User: The target is a putative zinc-finger domain-containing protein from an Elusimicrobiota bacterium.

Target sequence, possibly a single domain: MIIRCKDILNLLSDFFDDELDFKEEEFLFDHLYQCHRCLQIYNSYKQMLDLFHSLKPIKLEEDMRRSFHKWLHIEIKQIVIKKKYKKL

Starting nanobody, numbered sequentially along the chain: QVQLVESGGGLVQAGGSLRLSCAASGFTDSKYRLYWYRQAPGKEREWVAAIYVFLGFTRYADSVKGRFTISRDNAKNTVYLQMNSLKPEDTAVYYCNVFYYISPGLYESYWGQGTQVTVSA

This is the structural model for those sequences.
């Protein structure tokens, strides 16, 4: 199965929640090994999760969670647009 | 040739600590995942902890969270499992297992020989 950049956000969410099976994890890792921009998105996602843990057990507000996912979605869209132009 | 060698097992009293090592050789990069498993006599092998080396991420089984810590020494290509607050239920042979990335959809799996951990009451 070929994983596209636009699919990465859902896979990352499931990965951190320990909800991916072995095959889905392999697809995620194959993509992250090959796509630098998605690796950057992974790093940003992990850094945000680590930051929330370091701020004590403060429950994440729904608006903050939605804004973070929106930012990640925009980054993924930019990666897809850049790959389209490189083909030209 | 890839080889994995576990060490650091032994006999310890409940509440004590041990540090296991998995020394890896033959890898050319950091694109691998290393798992710790354990197997008690007559039982199925169970997963204990993982380190996703390329991603810098660690994960633990619920039974060991807060007691065990996995870490890596980049200079020595060695992964450690620090085991604190040991319980008799932790008695088992501990194995390291590596999934090493070759190319998309192609991974190689390697196992160490195991190291015995015995926790007395």
């Amino acid at each position: 199965m070929i994983i596209r950049c636009k699919d990465i956000l859902n896979l990352l969410s499931d990965f951190f929640d320990d909800e991916l099976d072995f095959k889905e994890e392999e697809f995620l890792f194959d993509h992250l090994y090959q796509c630098h921009r998605c690796l950057q998105i992974y790093n940003s996602y992990k850094q945000m999760l680590d930051l929330f843990h370091s701020l004590k057990p403060i429950k994440l507000e729904e608006d903050m969670r939605r804004s973070f996912h929106k930012w990640l979605h925009i980054e993924i869209k930019q990666i897809v647009i850049k790959k389209k132009y490189k083909k030209l | 040739q890839v080889q994995l060698v576990e060490s650091g097992g032994g006999l310890v009293q409940a509440g004590g600590s041990l540090r296991l090592s998995c020394a890896a050789s033959g890898f050319t990069d950091s694109k691998y995942r290393l798992y710790w498993y354990r197997q008690a006599p007559g039982k199925e092998r169970e997963w204990v902890a993982a380190i996703y080396v390329f991603l810098g991420f660690t994960r633990y089984a619920d039974s060991v969270k807060g007691r065990f810590t996995i870490s890596r020494d980049n200079a020595k290509n060695t992964v450690y499992l620090q085991m604190n607050s040991l319980k008799p239920e932790d008695t088992a042979v501990y194995y390291c297992n590596v999934f090493y990335y070759i190319s998309p959809g192609l991974y190689e799996s390697y196992w160490g020989q195991g190291t015995q951990v015995t926790v007395s009451a």

All structures and binding effects here are computed, and it would take experiments to confirm them.

What does Tyr101→Glu do to the nanobody?

Advisor: It is predicted to bind much more weakly. In the parent, Tyr101 in CDR3 rests against the target's Tyr33, whereas the glutamate variant cannot be placed reliably on the target. Losing the ring probably matters, and the new negative charge may also be repelled by the target's nearby Asp30.

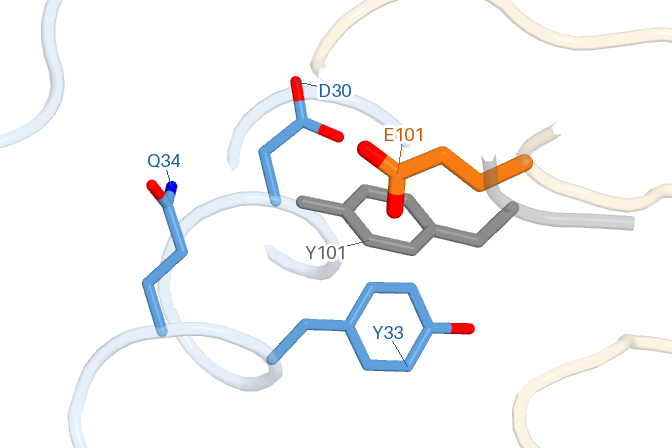
Tyr101→Glu overlaid on the parent's pose near target Asp30, Tyr33 and Gln34, with the old side chain gray, the new one orange and target residues blue. These views use one predicted model apiece and draw its polar contacts as dashes; the text counts only contacts that most of the models share.

User: What about Lys31→Arg?

Advisor: This variant ranks about level with the parent. Lys31 in CDR1 lies against the target's Tyr33, and arginine does the same. Both are long and positively charged, which may make them interchangeable here. The parent keeps its lysine.

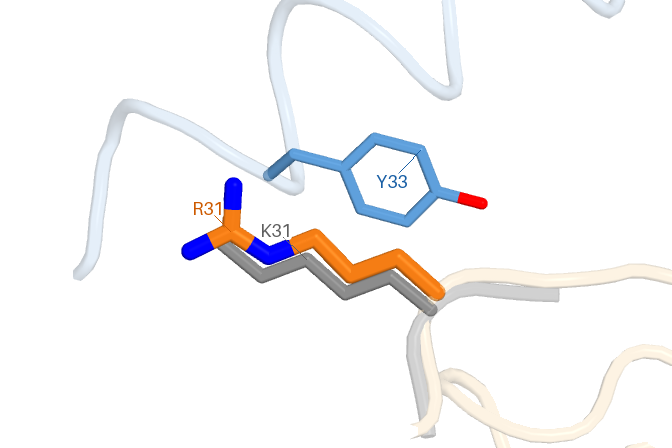
Lys31→Arg beside target Tyr33.

User: How does Pro104→His fare?

Advisor: Predicted binding is essentially unchanged. Pro104 in CDR3 only grazes the target's Asp30 and Gln34, while histidine leans on Asp30 and hydrogen-bonds to it. The binder also gains hydrogen bonds from Tyr101 to target Asp30 and from Tyr107 to target Glu26, but its Gly105 backbone and Tyr107 lose theirs to Asp30. The gains and losses seem to cancel, and proline stays.

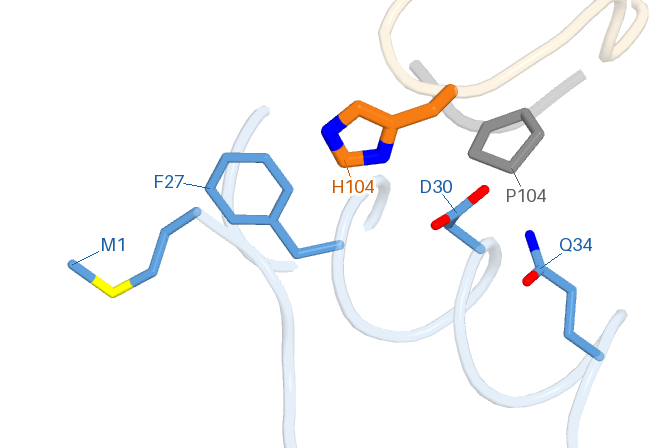
Pro104→His with target Met1, Phe27, Asp30 and Gln34.

User: And Tyr101→Asn?

Advisor: That change is expected to hurt. Asparagine forms a hydrogen bond to the target's Asp30 but gives up the contact with its Tyr33. The binder's Tyr107 also loses its hold on that same ring, along with its hydrogen bond to Asp30. A small polar group appears to be a poor trade for a ring that may help organize this cluster of tyrosines.

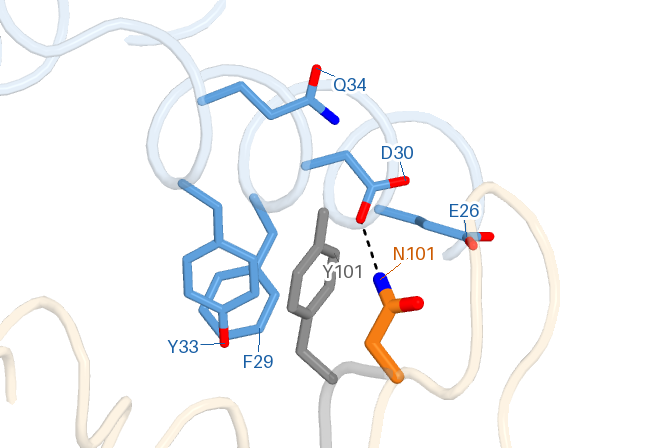
Tyr101→Asn among target Glu26, Phe29, Asp30, Tyr33 and Gln34.

User: What happens with Arg59→Asn?

Advisor: The variant ranks lower. Arg59 in CDR2 lies along the target's Asp18, forms a salt bridge with it and hydrogen-bonds to the backbone of target Phe15. With asparagine, no dependable binding arrangement emerges. The shorter, neutral side chain cannot form a salt bridge and probably lacks the reach for the backbone bond.

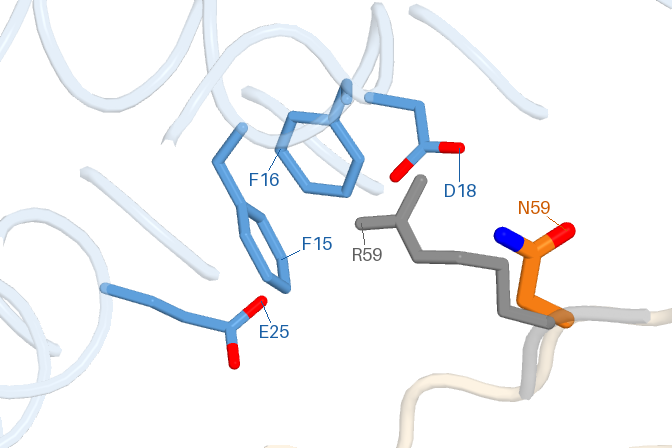
Arg59→Asn near target Phe15, Phe16, Asp18 and Glu25.

User: What is the effect of Tyr52→Asn?

Advisor: The modelled interface improves, and this variant becomes the parent. Tyr52 in CDR2 sits against the target's Phe15 and Phe29, whereas asparagine hydrogen-bonds to the target's Tyr33.

Other contacts shift too. The binder's Lys31 gains a hydrogen bond to the backbone of target Tyr33, its Arg59 gains a salt bridge to target Glu25, and its Tyr101 settles against target Asp30. In exchange, binder Phe57, Arg59 and Phe99 lose their packing against target Lys46, Asp18 and Phe22, respectively. Removing the bulky ring may let the nanobody seat itself differently, so the benefit need not come from the asparagine's own bond alone.

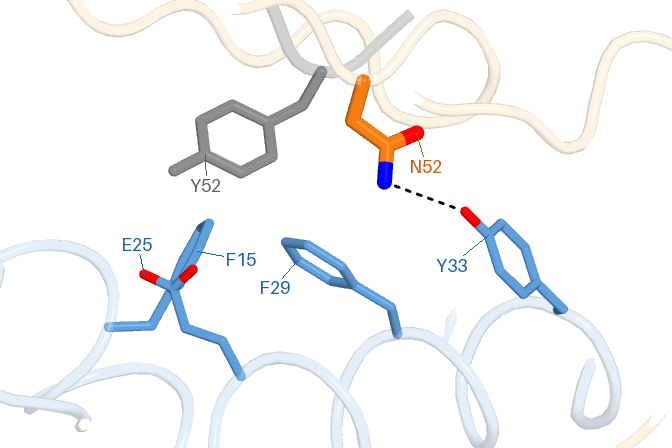
Tyr52→Asn with target Phe15, Glu25, Phe29 and Tyr33.

User: How about Tyr101→Leu?

Advisor: It is predicted to weaken binding sharply. The parent's Tyr101 now touches both Asp30 and Tyr33 of the target, and with leucine the position of the nanobody becomes uncertain. Since acidic, polar and aliphatic replacements all fall short, the site seems to need the broad, flat shape of tyrosine, beyond simple hydrophobicity.

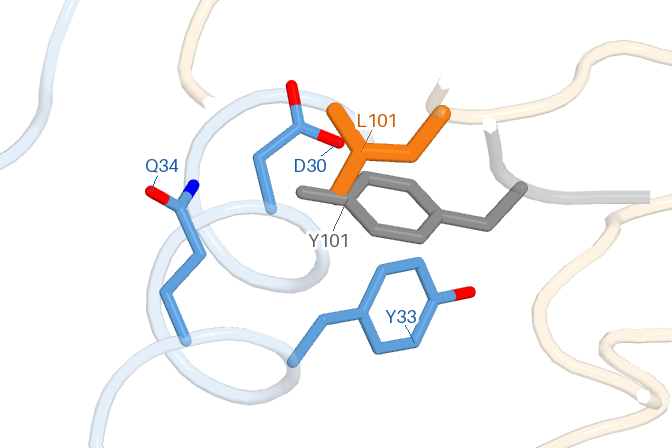
Tyr101→Leu near target Asp30, Tyr33 and Gln34.

User: What does Gly105→Asp do?

Advisor: The modelled interface deteriorates. Gly105 in CDR3 makes a backbone hydrogen bond to the target's Asp30. In the variant that bond is gone and the new carboxylate sits close to Asp30, so repulsion between like charges is the likely cause. Farther away, binder Phe57 also loses contact with target Phe16.

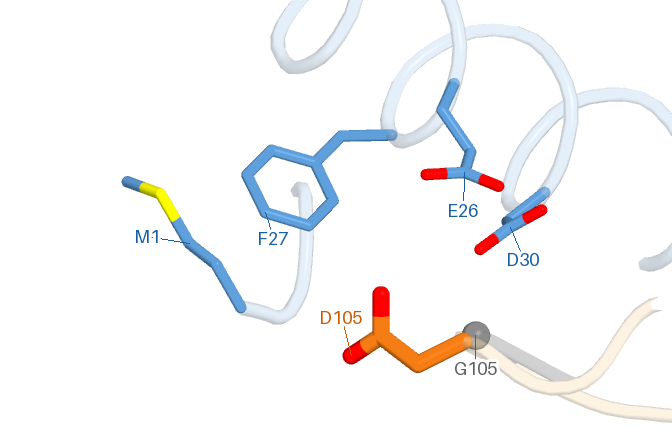
Gly105→Asp with target Met1, Glu26, Phe27 and Asp30.

User: And Pro104→His on the current parent?

Advisor: Here it ranks far lower. In this parent, Pro104 rests on the target's Gln34, and the histidine variant has no trustworthy placement. The same change was neutral in the starting design, where proline made only glancing contact. With Asn52 present, the loop may depend more on proline's rigidity or fit, so a tolerated change does not necessarily transfer between parents.

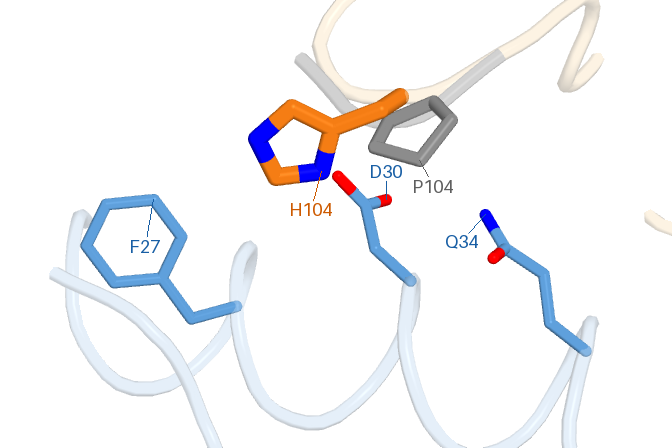
Pro104→His beside target Phe27, Asp30 and Gln34.

User: What comes of Leu55→Arg?

Advisor: Much weaker binding is predicted. Leu55 in CDR2 nestles among the target's Phe29, Leu32 and Tyr42, and its backbone hydrogen-bonds to Tyr42. The arginine variant finds no convincing fit, plausibly because a long, charged side chain is costly to bury among these hydrophobic residues.

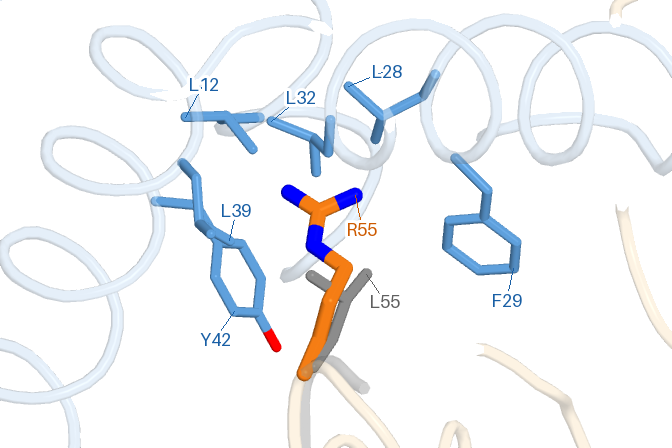
Leu55→Arg overlaid on the parent's pose, with target Leu12, Leu28, Phe29, Leu32, Leu39 and Tyr42.

User: And Leu55→Gln?

Advisor: This too is expected to hurt badly, and the bound arrangement is again unresolved. Glutamine is uncharged and closer to leucine in size, but its amide would give up water to face the target's Phe29 and Leu32. That suggests polarity is unwelcome here even without a charge.

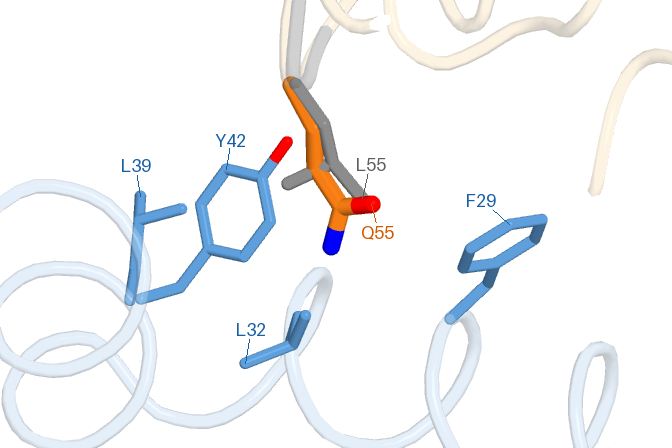
Leu55→Gln overlaid on the parent's pose, with target Phe29, Leu32, Leu39 and Tyr42.

User: How does Lys31→Leu compare with the parent?

Advisor: It ranks far lower. The parent's Lys31 both lies against the target's Tyr33 and hydrogen-bonds to that residue's backbone. Leucine keeps the packing but has no side-chain donor for the bond. Together with the earlier tolerance of arginine, this points to a need for a long side chain with a positive, hydrogen-bonding tip.

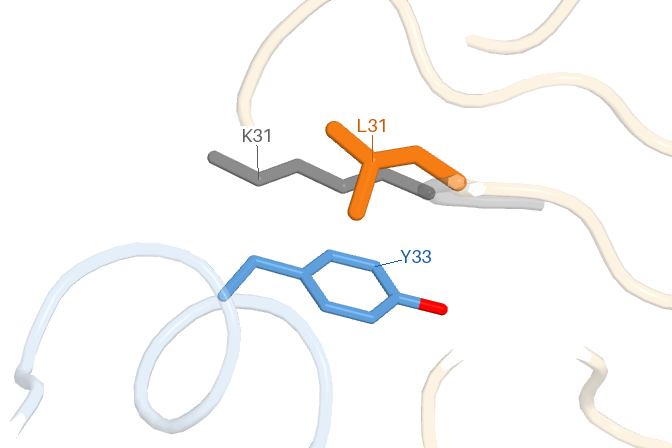
Lys31→Leu next to target Tyr33.

User: What about Gly105→Ser?

Advisor: It makes little predicted difference, so glycine stays. Serine preserves the backbone hydrogen bond to the target's Asp30. There seems to be room for a small neutral side chain, which supports the idea that aspartate's problem here is mainly its charge.

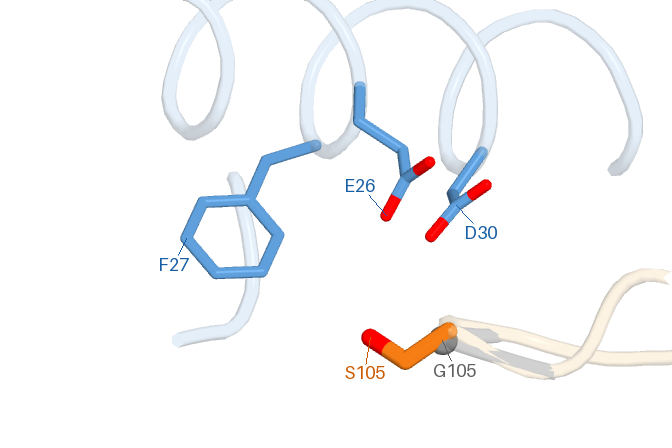
Gly105→Ser near target Glu26, Phe27 and Asp30.

User: What is the result of Lys31→Ala?

Advisor: The change is predicted to weaken binding greatly, and the variant cannot be positioned with any certainty. Alanine lacks both the amino group that bonds to the backbone of target Tyr33 and the long stem that lies against that residue. As with leucine, the missing tip is a likely part of the cost.

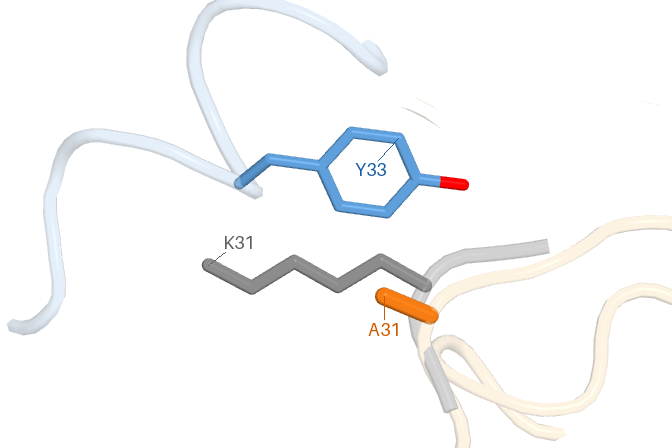
Lys31→Ala beside target Tyr33.

User: And Leu55→Gly?

Advisor: The variant ranks far below the parent, with no well-defined binding mode. Glycine could in principle keep the backbone hydrogen bond to the target's Tyr42, but it leaves nothing to fill the space by target Phe29 and Leu32, and it may loosen the loop. What arginine, glutamine and glycine all lack is leucine's nonpolar bulk.

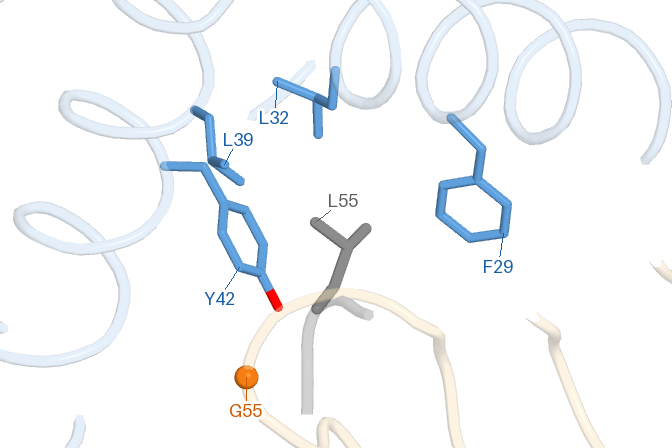
Leu55→Gly overlaid on the parent's pose, with target Phe29, Leu32, Leu39 and Tyr42.

User: What does Arg33→Lys do?

Advisor: It is predicted to bind more weakly. In the parent, the binder's Arg33 in CDR1 rests on the target's Phe29 and forms a salt bridge with its Glu26. Lysine keeps the Phe29 contact but loses the bridge, and binder Tyr107 no longer presses against target Asp30. The charge is the same, so arginine's longer reach and broad guanidinium group probably make the difference.

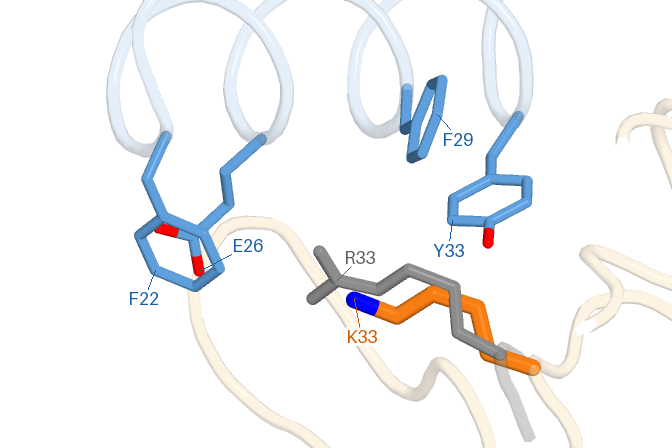
Arg33→Lys with target Phe22, Glu26, Phe29 and Tyr33.

User: How does Gly56→Asp fare?

Advisor: It is expected to help, and the change is kept. Position 56 in CDR2 only brushes the target's Lys46, whether it holds glycine or aspartate, so the contacts do not explain the gain. Longer-range attraction to the lysine or a steadier loop is possible, but no salt bridge appears.

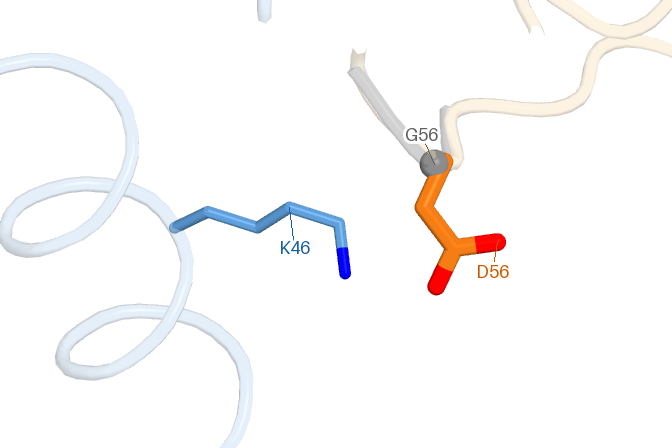
Gly56→Asp near target Lys46.

User: Which design is best overall?

Advisor: The one carrying Tyr52→Asn/Gly56→Asp. It ranks far higher than the starting nanobody, and its modelled interface is of moderate confidence.

Its sequence is: QVQLVESGGGLVQAGGSLRLSCAASGFTDSKYRLYWYRQAPGKEREWVAAINVFLDFTRYADSVKGRFTISRDNAKNTVYLQMNSLKPEDTAVYYCNVFYYISPGLYESYWGQGTQVTVSA

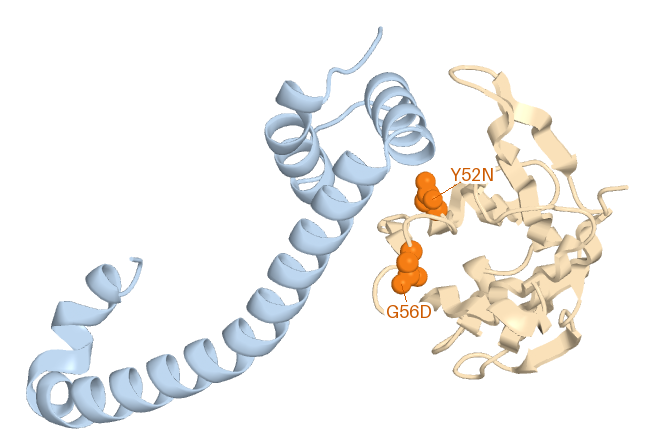
The whole final complex, with the target pale blue, the binder pale orange and the side chains that differ from the start as orange spheres.

User: What does this target want from a binder?

Advisor: The predictions favor a hydrophobic anchor surrounded by well-placed polar contacts on a mostly helical surface. The anchor is binder Leu55, set among target Phe29, Leu32 and Tyr42. On either side, binder Phe54 covers target Tyr33 and Leu39, and binder Phe57 covers target Phe15 and Phe16, though neither is tested by a change.

The target's Tyr33 is a hub. Around it the predictions favor tyrosine at binder position 101, asparagine over tyrosine at 52, and a long basic residue at 31. Binder Tyr107, also untested, joins this cluster and hydrogen-bonds to target Asp30.

The target's acidic residues are best met by arginines, with binder Arg33 reaching Glu26 and binder Arg59 reaching Asp18 and Glu25. In the binder's CDR3, position 105 suits glycine or serine, and 104 is best left as proline once Asn52 is present. Aspartate is favored at binder position 56, for reasons that remain unclear.

The changes to avoid are acidic side chains close to target Asp30, polar or missing side chains at binder position 55, loss of the ring at 101, nonpolar residues at 31, and shorter replacements for Arg33 or Arg59.